Side-chain preferences of a nanobody against the ribonuclease P protein

A phenylalanine on a helix of the Aeromonas hydrophila ribonuclease P protein component offers its aromatic ring to an approaching binder. It belongs to a site that mixes nonpolar residues from helix and strands with positively charged lysines and arginines. Here a nanobody directed at that site is altered in steps, each applied to the best design so far, the incumbent. All structures and outcomes come from computational prediction, and binding has not been measured.

Target sequence: MPTQHTFSRELRLLTPEHFKRVFAEPVRAASPQITLLACPNTLEHPRLGLAVPKKALKRAVWRNRVKRVVRESFRLNQANLPAIDIVVIAKAGVKEMDNEELFKLLEKLWRTLSRRCNG

Starting nanobody: QVQLVESGGGVVQPGRSLRLSCAASGSTDDVYEMGWYRQAPGKQRELVASINILIDFTNYADSVKGRFTISRDNSKNTMYLQMNSLKPEDTAVYYCYAKDLGLDSPRSSGSSNYWGQGTQVTVSS

The two are predicted to dock like this:
């Protein structure tokens, strides 16, 4: 139970190598505003990496809001995810979504990703 | 579609420098990696340097570490390879490449790889 609603360091993609594995041949779950990429890992839990580039969101306040919502959504949904490494990529359209819309979108995308990875 | 145009190749003496440029145009918003491969006559194409745009990570072949530097100007969609201390074994056709994630469509089937036509670099006395 200690990790069900936490976002500890072990749940994060931290190194370029972690991201590179995901980018090689990812399983995808996408919308116009956010894309998830994932690959299986050898752990017993999912991990999260964030790609919120300045090119997509020029203001730091926009980037920080998206990061906060994505981390919170992952923290709340991690028990329902398989053992995969996930990169969340934000696109420009996300700045036009409020937090409720973004949470709902992410919940749909987590389910899609889990289904495609559990084959 | 992404189009890549290389420039900056030429003939130089050993020990000199060249700077290659790769201009990307078209639908470049989803490009996440750019880099350079080279191919010498009779050899397989080999990675020289790459940059992952999403996480600002660079990678170099061991044979060029410390001599070559990859960089880019995101506002101009242009990537550069600064090649210092050139050696005869650096002689090759250098190809710019790009990979995109296909994020323009929510139902995209996957990423695409794009290649330039190549620019010749010859290091010879």
């Amino acid at each position: 139970m200690p990790t069900q609603h936490t976002f500890s360091r072990e749940l994060r993609l931290l190194t370029p190598e972690h991201f590179k594995r995901v980018f090689a041949e990812p399983v995808r779950a996408a919308s116009p505003q956010i894309t998830l990429l994932a690959c299986p890992n050898t752990l017993e839990h999912p991990r999260l990496g964030l790609a919120v580039p300045k090119k997509a969101l020029k203001r730091a306040v926009w980037r920080n809001r998206v990061k906060r919502v994505v981390r919170e959504s992952f923290r709340l949904n991690q028990a329902n995810l398989p053992a995969i490494d996930i990169v969340v990529i934000a696109k420009a359209g996300v700045k036009e979504m409020d937090n409720e819309e973004l949470f709902k979108l992410l919940e749909k995308l987590w389910r899609t990703l889990s289904r495609r990875c559990n084959g | 579609q992404v189009q890549l145009v290389e420039s900056g190749g030429g003939v130089v003496q050993p020990g000199r420098s060249l700077r290659l440029s790769c201009a990307a145009s078209g639908s470049t918003d989803d490009v996440y990696e750019m880099g350079w491969y080279r191919q010498a006559p009779g050899k397989q194409r080999e990675l020289v340097a790459s940059i992952n745009i999403l996480i600002d990570f660079t990678n170099y072949a061991d044979s060029v570490k410390g001599r070559f530097t990859i960089s880019r100007d995101n506002s101009k969609n242009t990537m550069y390879l600064q090649m210092n201390s050139l050696k005869p074994e650096d002689t090759a056709v250098y190809y710019c490449y790009a990979k995109d994630l296909g994020l323009d469509s929510p139902r995209s089937s996957g990423s695409s790889n794009y290649w330039g036509q190549g620019t010749q670099v010859t290091v010879s006395s």

Numbering is sequential along each chain and follows no antibody scheme. At the start, binder residues Y32 in CDR1 and N52 and L54 in CDR2 surround the phenylalanine, target F23. Binder I55 and F57 lie against target P16, while CDR3 hydrogen-bonds to target R28 through backbone contacts at L101 and G102.

Step 1. The replacements are N52Y, F57M and D104I. Binder N52 rests on target F23 and F57 on target P16, while D104 in CDR3 has no steady partner. The variant ranks higher and becomes the incumbent. Y52 spans target K20 and F23, M57 stays on P16, and I104 settles against P26, R28 and L37, although binder L54 leaves F23 and G102 loses its hydrogen bond. Broader nonpolar packing probably explains the gain, but no single replacement can be credited.

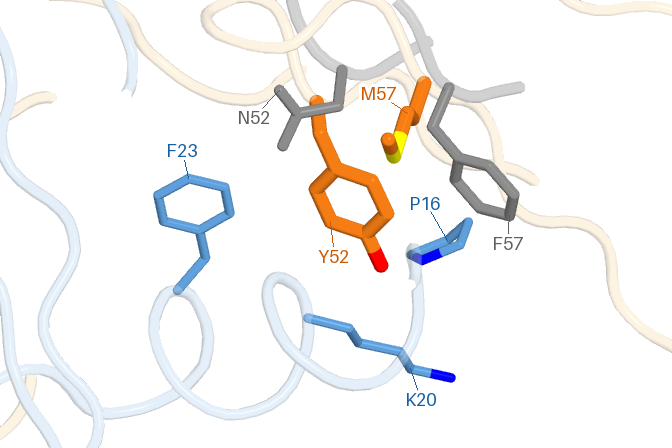
N52Y and F57M near target P16, K20 and F23, with old side chains in gray, new ones in orange and target residues in blue. Here and below, any dashes link polar atoms that lie close in one sampled model; the text follows the consensus of the predictions, so the two can differ.

Step 2. Y52I is combined with P106N and S111I. The tyrosine lies on target K20 and F23, and neither CDR3 residue makes a lasting contact. The ranking is essentially unchanged, so the incumbent stays. In a shifted pose, I52 meets target P16 and K20, I111 reaches A24, binder E33 pairs with K20, and binder L54 returns to F23. These contacts may offset the loss of the aromatic ring.

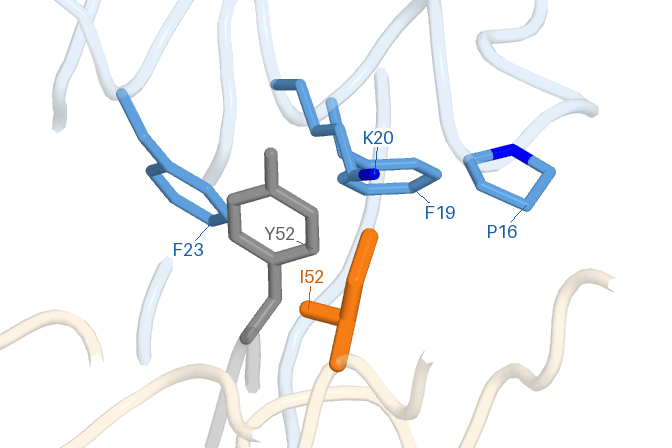
Y52I with target P16, F19, K20 and F23.

Step 3. L54F and L101Y enlarge leucines that touch target I89 and L37 respectively, and P106S alters a proline with no stable contact. This design ranks lower. F54 remains on I89, S106 stays free, and Y101 lies across target T35, L37 and I89 with a backbone hydrogen bond to R28. The contacts do not explain the decline, though rigid rings may fit these strands less well than leucines.

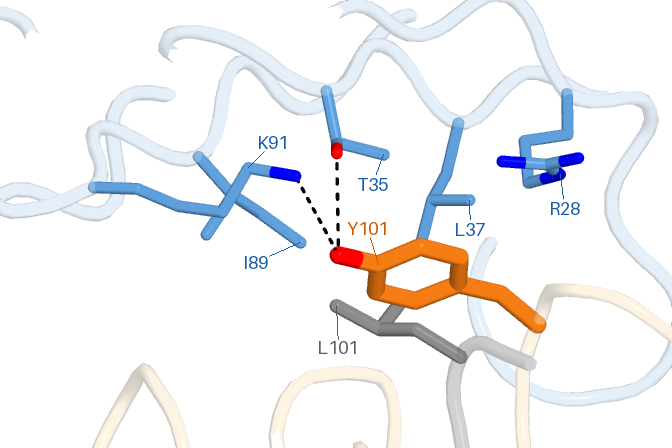
L101Y among target R28, T35, L37, I89 and K91.

Step 4. CDR3 receives G102E, S108Q and S109G. The glycine only grazes target R28, and neither serine engages the target consistently. Ranking higher, the variant takes over as incumbent. E102 forms a salt bridge with R28, G109 brushes target P26 and V27, and Q108 has no steady partner. Pairing a carboxylate with the arginine is the likeliest benefit, although the step does not isolate it.

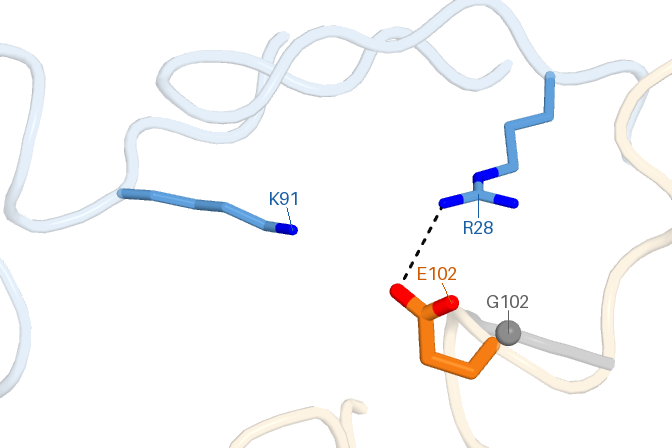
G102E with target R28 and K91.

Step 5. S105D alone puts a carboxylate in place of a serine that lightly touches target R28. The result ranks lower. D105 finds no stable partner, and although binder L101 gains a backbone hydrogen bond to R28, the incumbent's salt bridge from binder D30 to target K91 disappears, as does the hydrogen bond from binder K99 to the backbone of target A24. The aspartate appears to unsettle other contacts without forming a charge pair itself.

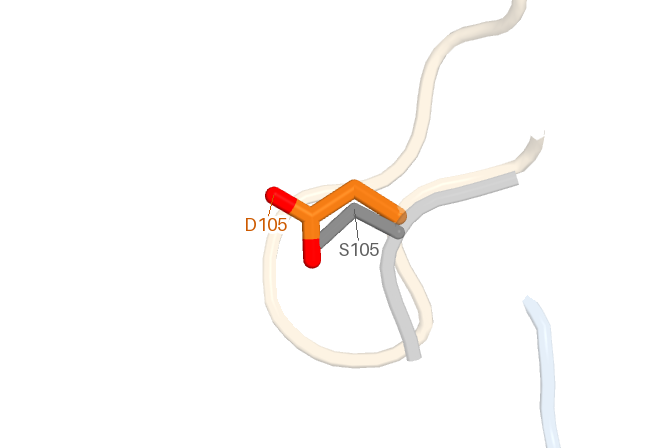
S105D, with no target residue near enough to be drawn.

Step 6. Y32H, I55T and P106A are made together. Binder Y32 sits on target F23, I55 covers F19, F23 and A51, and P106 skims R28 and R116. The design ranks far lower, and no reliable binding pose emerges. Smaller, more polar side chains at 32 and 55 plausibly weaken the hydrophobic cluster around F23, though losing the proline could also matter.

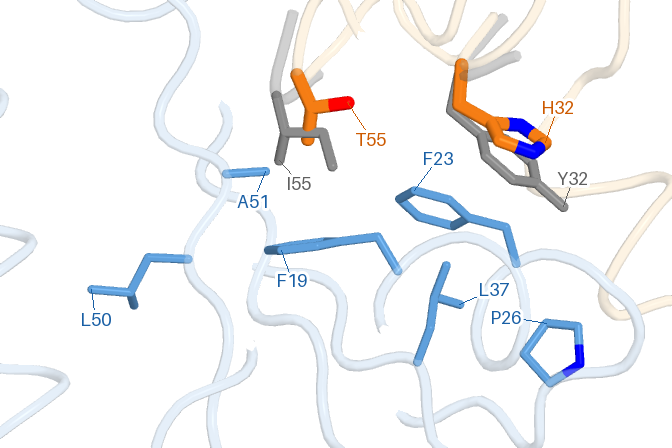
I55T and Y32H with target F19, F23, P26, L37 and A51.

Step 7. The replacements are Y52D, M57F and K99W. Binder Y52 contacts target K20 and F23, M57 contacts P16 and F19, and K99 hydrogen-bonds to the backbone of F23 and A24. This combination ranks far lower and cannot be placed on the target with confidence. Since the starting design accommodates F57, suspicion falls on the charge introduced beside target F23 and on the bulky tryptophan, which cannot reproduce the bonding of lysine's amino group.

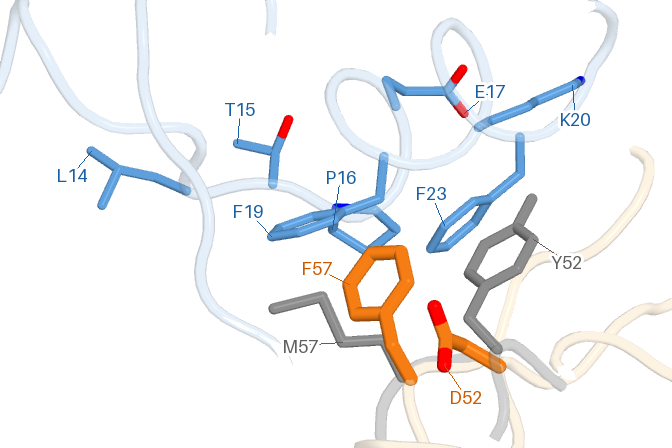
M57F and Y52D, laid onto the incumbent's pose, near target P16, E17, F19, K20 and F23.

Step 8. Y32E exchanges the CDR1 tyrosine lying against target F23 for glutamate. On its own, it sends the design far lower in the ranking and leaves the pose uncertain. Position 32 is thus isolated as sensitive, presumably because a carboxylate is costly to bury against a nonpolar ring and supplies no aromatic face.

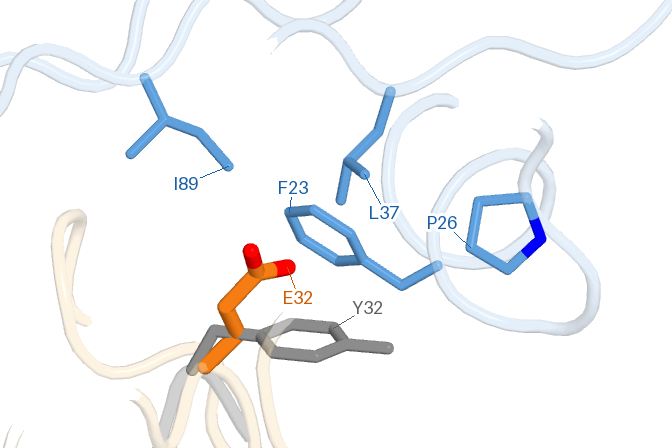
Y32E, superposed on the incumbent's pose, with target F23, P26, L37 and I89.

Step 9. S111R lengthens a serine in marginal contact with target A24, E25 and P26. The variant ranks lower. R111 leans on E25, but no salt bridge appears despite their opposite charges. The contacts offer no clear cause for the loss.

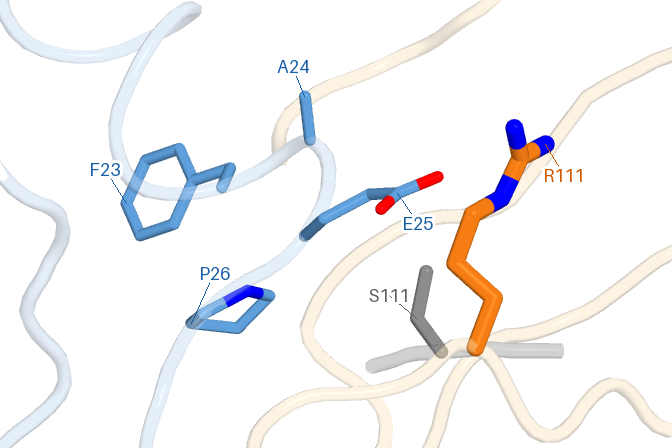
S111R beside target F23, A24, E25 and P26.

Step 10. I104Y comes with G109F and S111T. Binder I104 nestles among target P26, R28 and L37 and makes a backbone hydrogen bond to R28, while G109 and S111 graze the stretch from A24 to V27. A far lower rank follows, with no dependable pose. Aromatic bulk at 104 or 109 may crowd this surface, and removing the glycine may restrict the shape of CDR3.

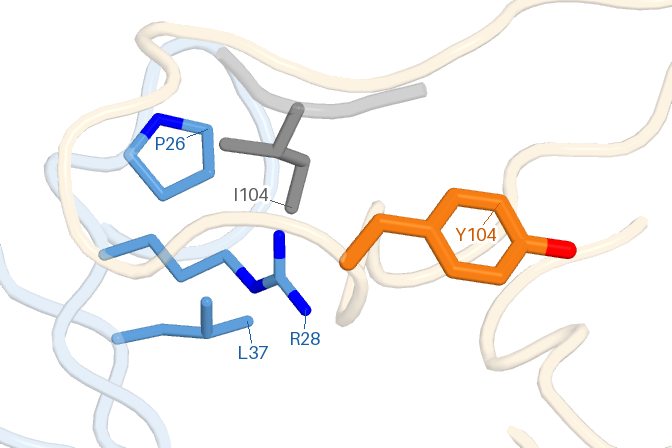
I104Y, laid onto the incumbent's pose, with target P26, R28 and L37.

Step 11. M57D substitutes a short acidic side chain for the methionine resting on target P16 and F19. It ranks higher and is carried forward. D57 lies along target K20 and forms a salt bridge with it. Nearby, binder L54 regains target F23, and binder I55 trades A51 for P16 and K20. The benefit could come from the charge pair, or from CDR2 settling against the helix once the methionine is gone.

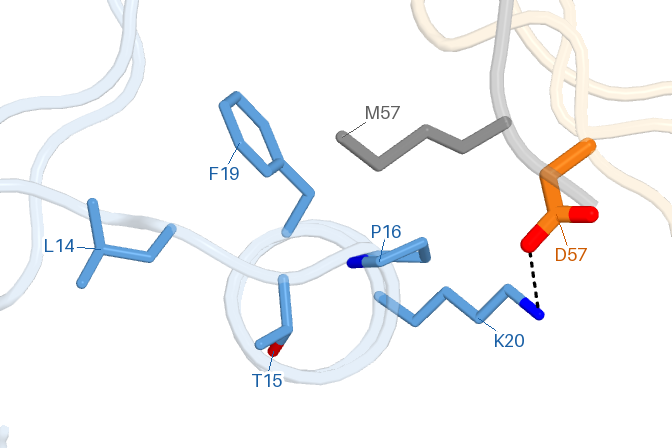
M57D with target L14, T15, P16, F19 and K20.

Step 12. Y32W, I104F and Q108N each retain the broad character of the original residue. In the incumbent, Y32 touches target F23, I104 touches P26, R28 and L37, and Q108 now hydrogen-bonds to the backbone of E25. Together they rank far lower. W32 keeps F23, but F104 misses L37 and N108 loses its hold. Binder L101 also leaves target L37, and binder D30 parts from K91. Side-chain size and reach seem to matter here, though the replacements cannot be judged separately.

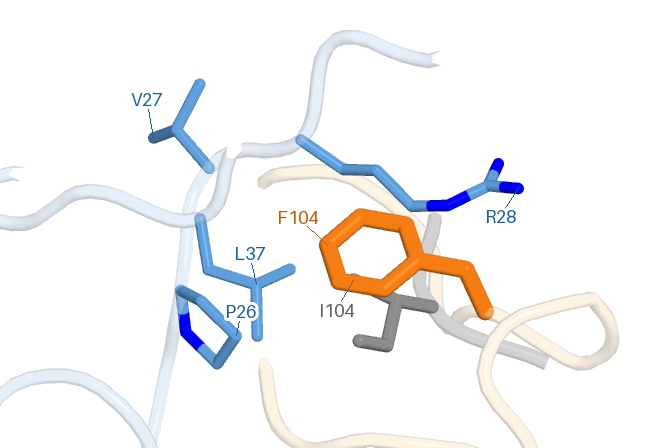
I104F near target P26, V27, R28 and L37.

Step 13. The replacements are L54K, K99D and L101V. Binder L54 fits against target F23, A51 and I89, K99 now only brushes F23 and A24, and L101 covers T35, L37 and I89. The variant ranks far lower, without a trustworthy pose. Burying lysine among nonpolar residues is a likely penalty, to which the charge reversal and the shorter valine may add.

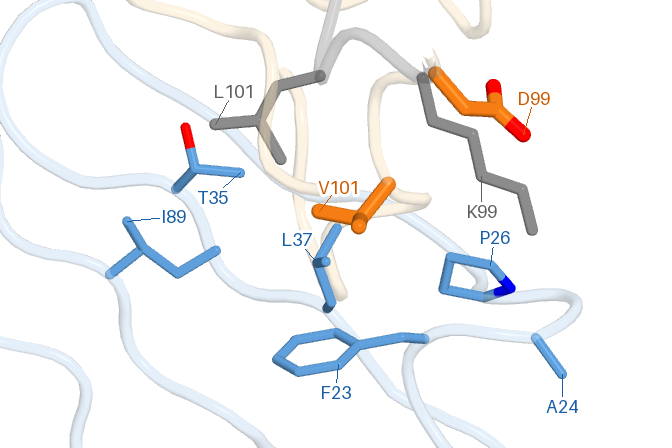
L101V and K99D, superposed on the incumbent's pose, with target F23, A24, T35, L37 and I89.

Step 14. Y32L, I104D and Q108L alter the ring on target F23, the isoleucine on P26, R28 and L37, and the glutamine bonded to the E25 backbone. The design ranks far lower. Its pose shifts, L32 scarcely reaches F23, and D104 and L108 make no lasting contact. Binder D30 loses target K91, while binder I55 and T58 lose K20. Weakening CDR1 and CDR3 contacts together probably displaces CDR2 as well.

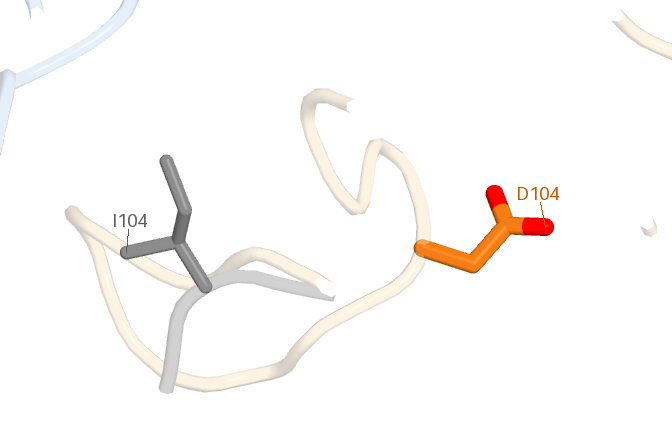
I104D, with the incumbent laid onto the variant's pose and no target residue close enough to be drawn.

Step 15. D57G removes the side chain that lies against target K20 and pairs with its charge. The two designs rank about level, and the incumbent is retained. G57 hardly touches K20, and binder I55 loses that contact too. The salt bridge therefore looks dispensable, suggesting that step 11 may owe more to removing methionine than to adding a charge.

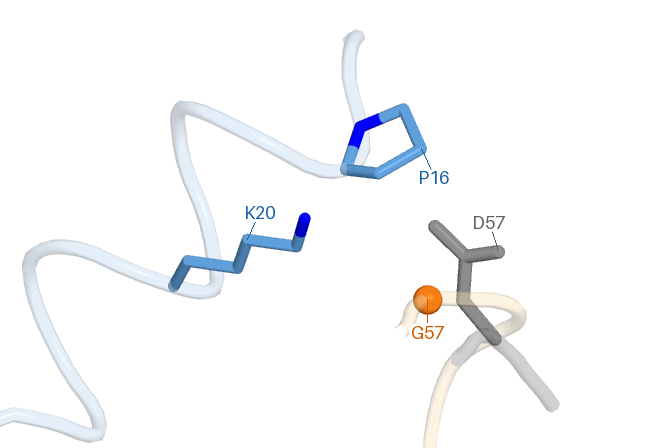
D57G with target P16 and K20.

The best design overall is the product of step 11, and it ranks far higher than the start, with a confidently predicted interface. Relative to the starting nanobody it carries N52Y, F57D, G102E, D104I, S108Q and S109G.

Final nanobody: QVQLVESGGGVVQPGRSLRLSCAASGSTDDVYEMGWYRQAPGKQRELVASIYILIDDTNYADSVKGRFTISRDNSKNTMYLQMNSLKPEDTAVYYCYAKDLELISPRQGGSSNYWGQGTQVTVSS

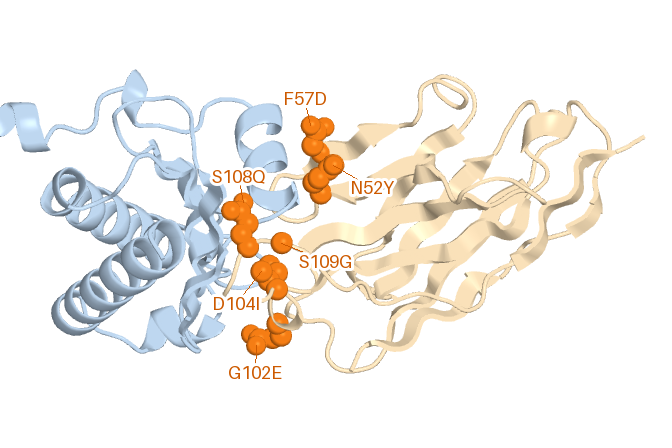
The final complex, with the target in pale blue, the binder in pale orange and side chains that differ from the start as orange spheres.

The predictions favor a binder that encloses target F23 with aromatic and aliphatic side chains, here Y32, Y52, L54 and I55. Tyrosine at 32 has the most direct support, whereas position 52 accepts isoleucine alongside other replacements. On the neighboring strands and loop, the favored design uses medium-sized aliphatic residues, with binder L101 on target T35, L37 and I89, and binder I104 on P26, R28 and L37.

Around this core, the predictions favor acidic binder residues that reach a partner, as E102 does with target R28 and D30 with K91, together with a glutamine at 108 long enough to reach the E25 backbone. Position 57 is best kept small, with aspartate and glycine serving about equally. The features to avoid are charge in the nonpolar cluster, aspartate at 105 and arginine at 111. Aromatic enlargement at 54, 101 or 104 also appears unfavorable, although that evidence comes only from combined replacements.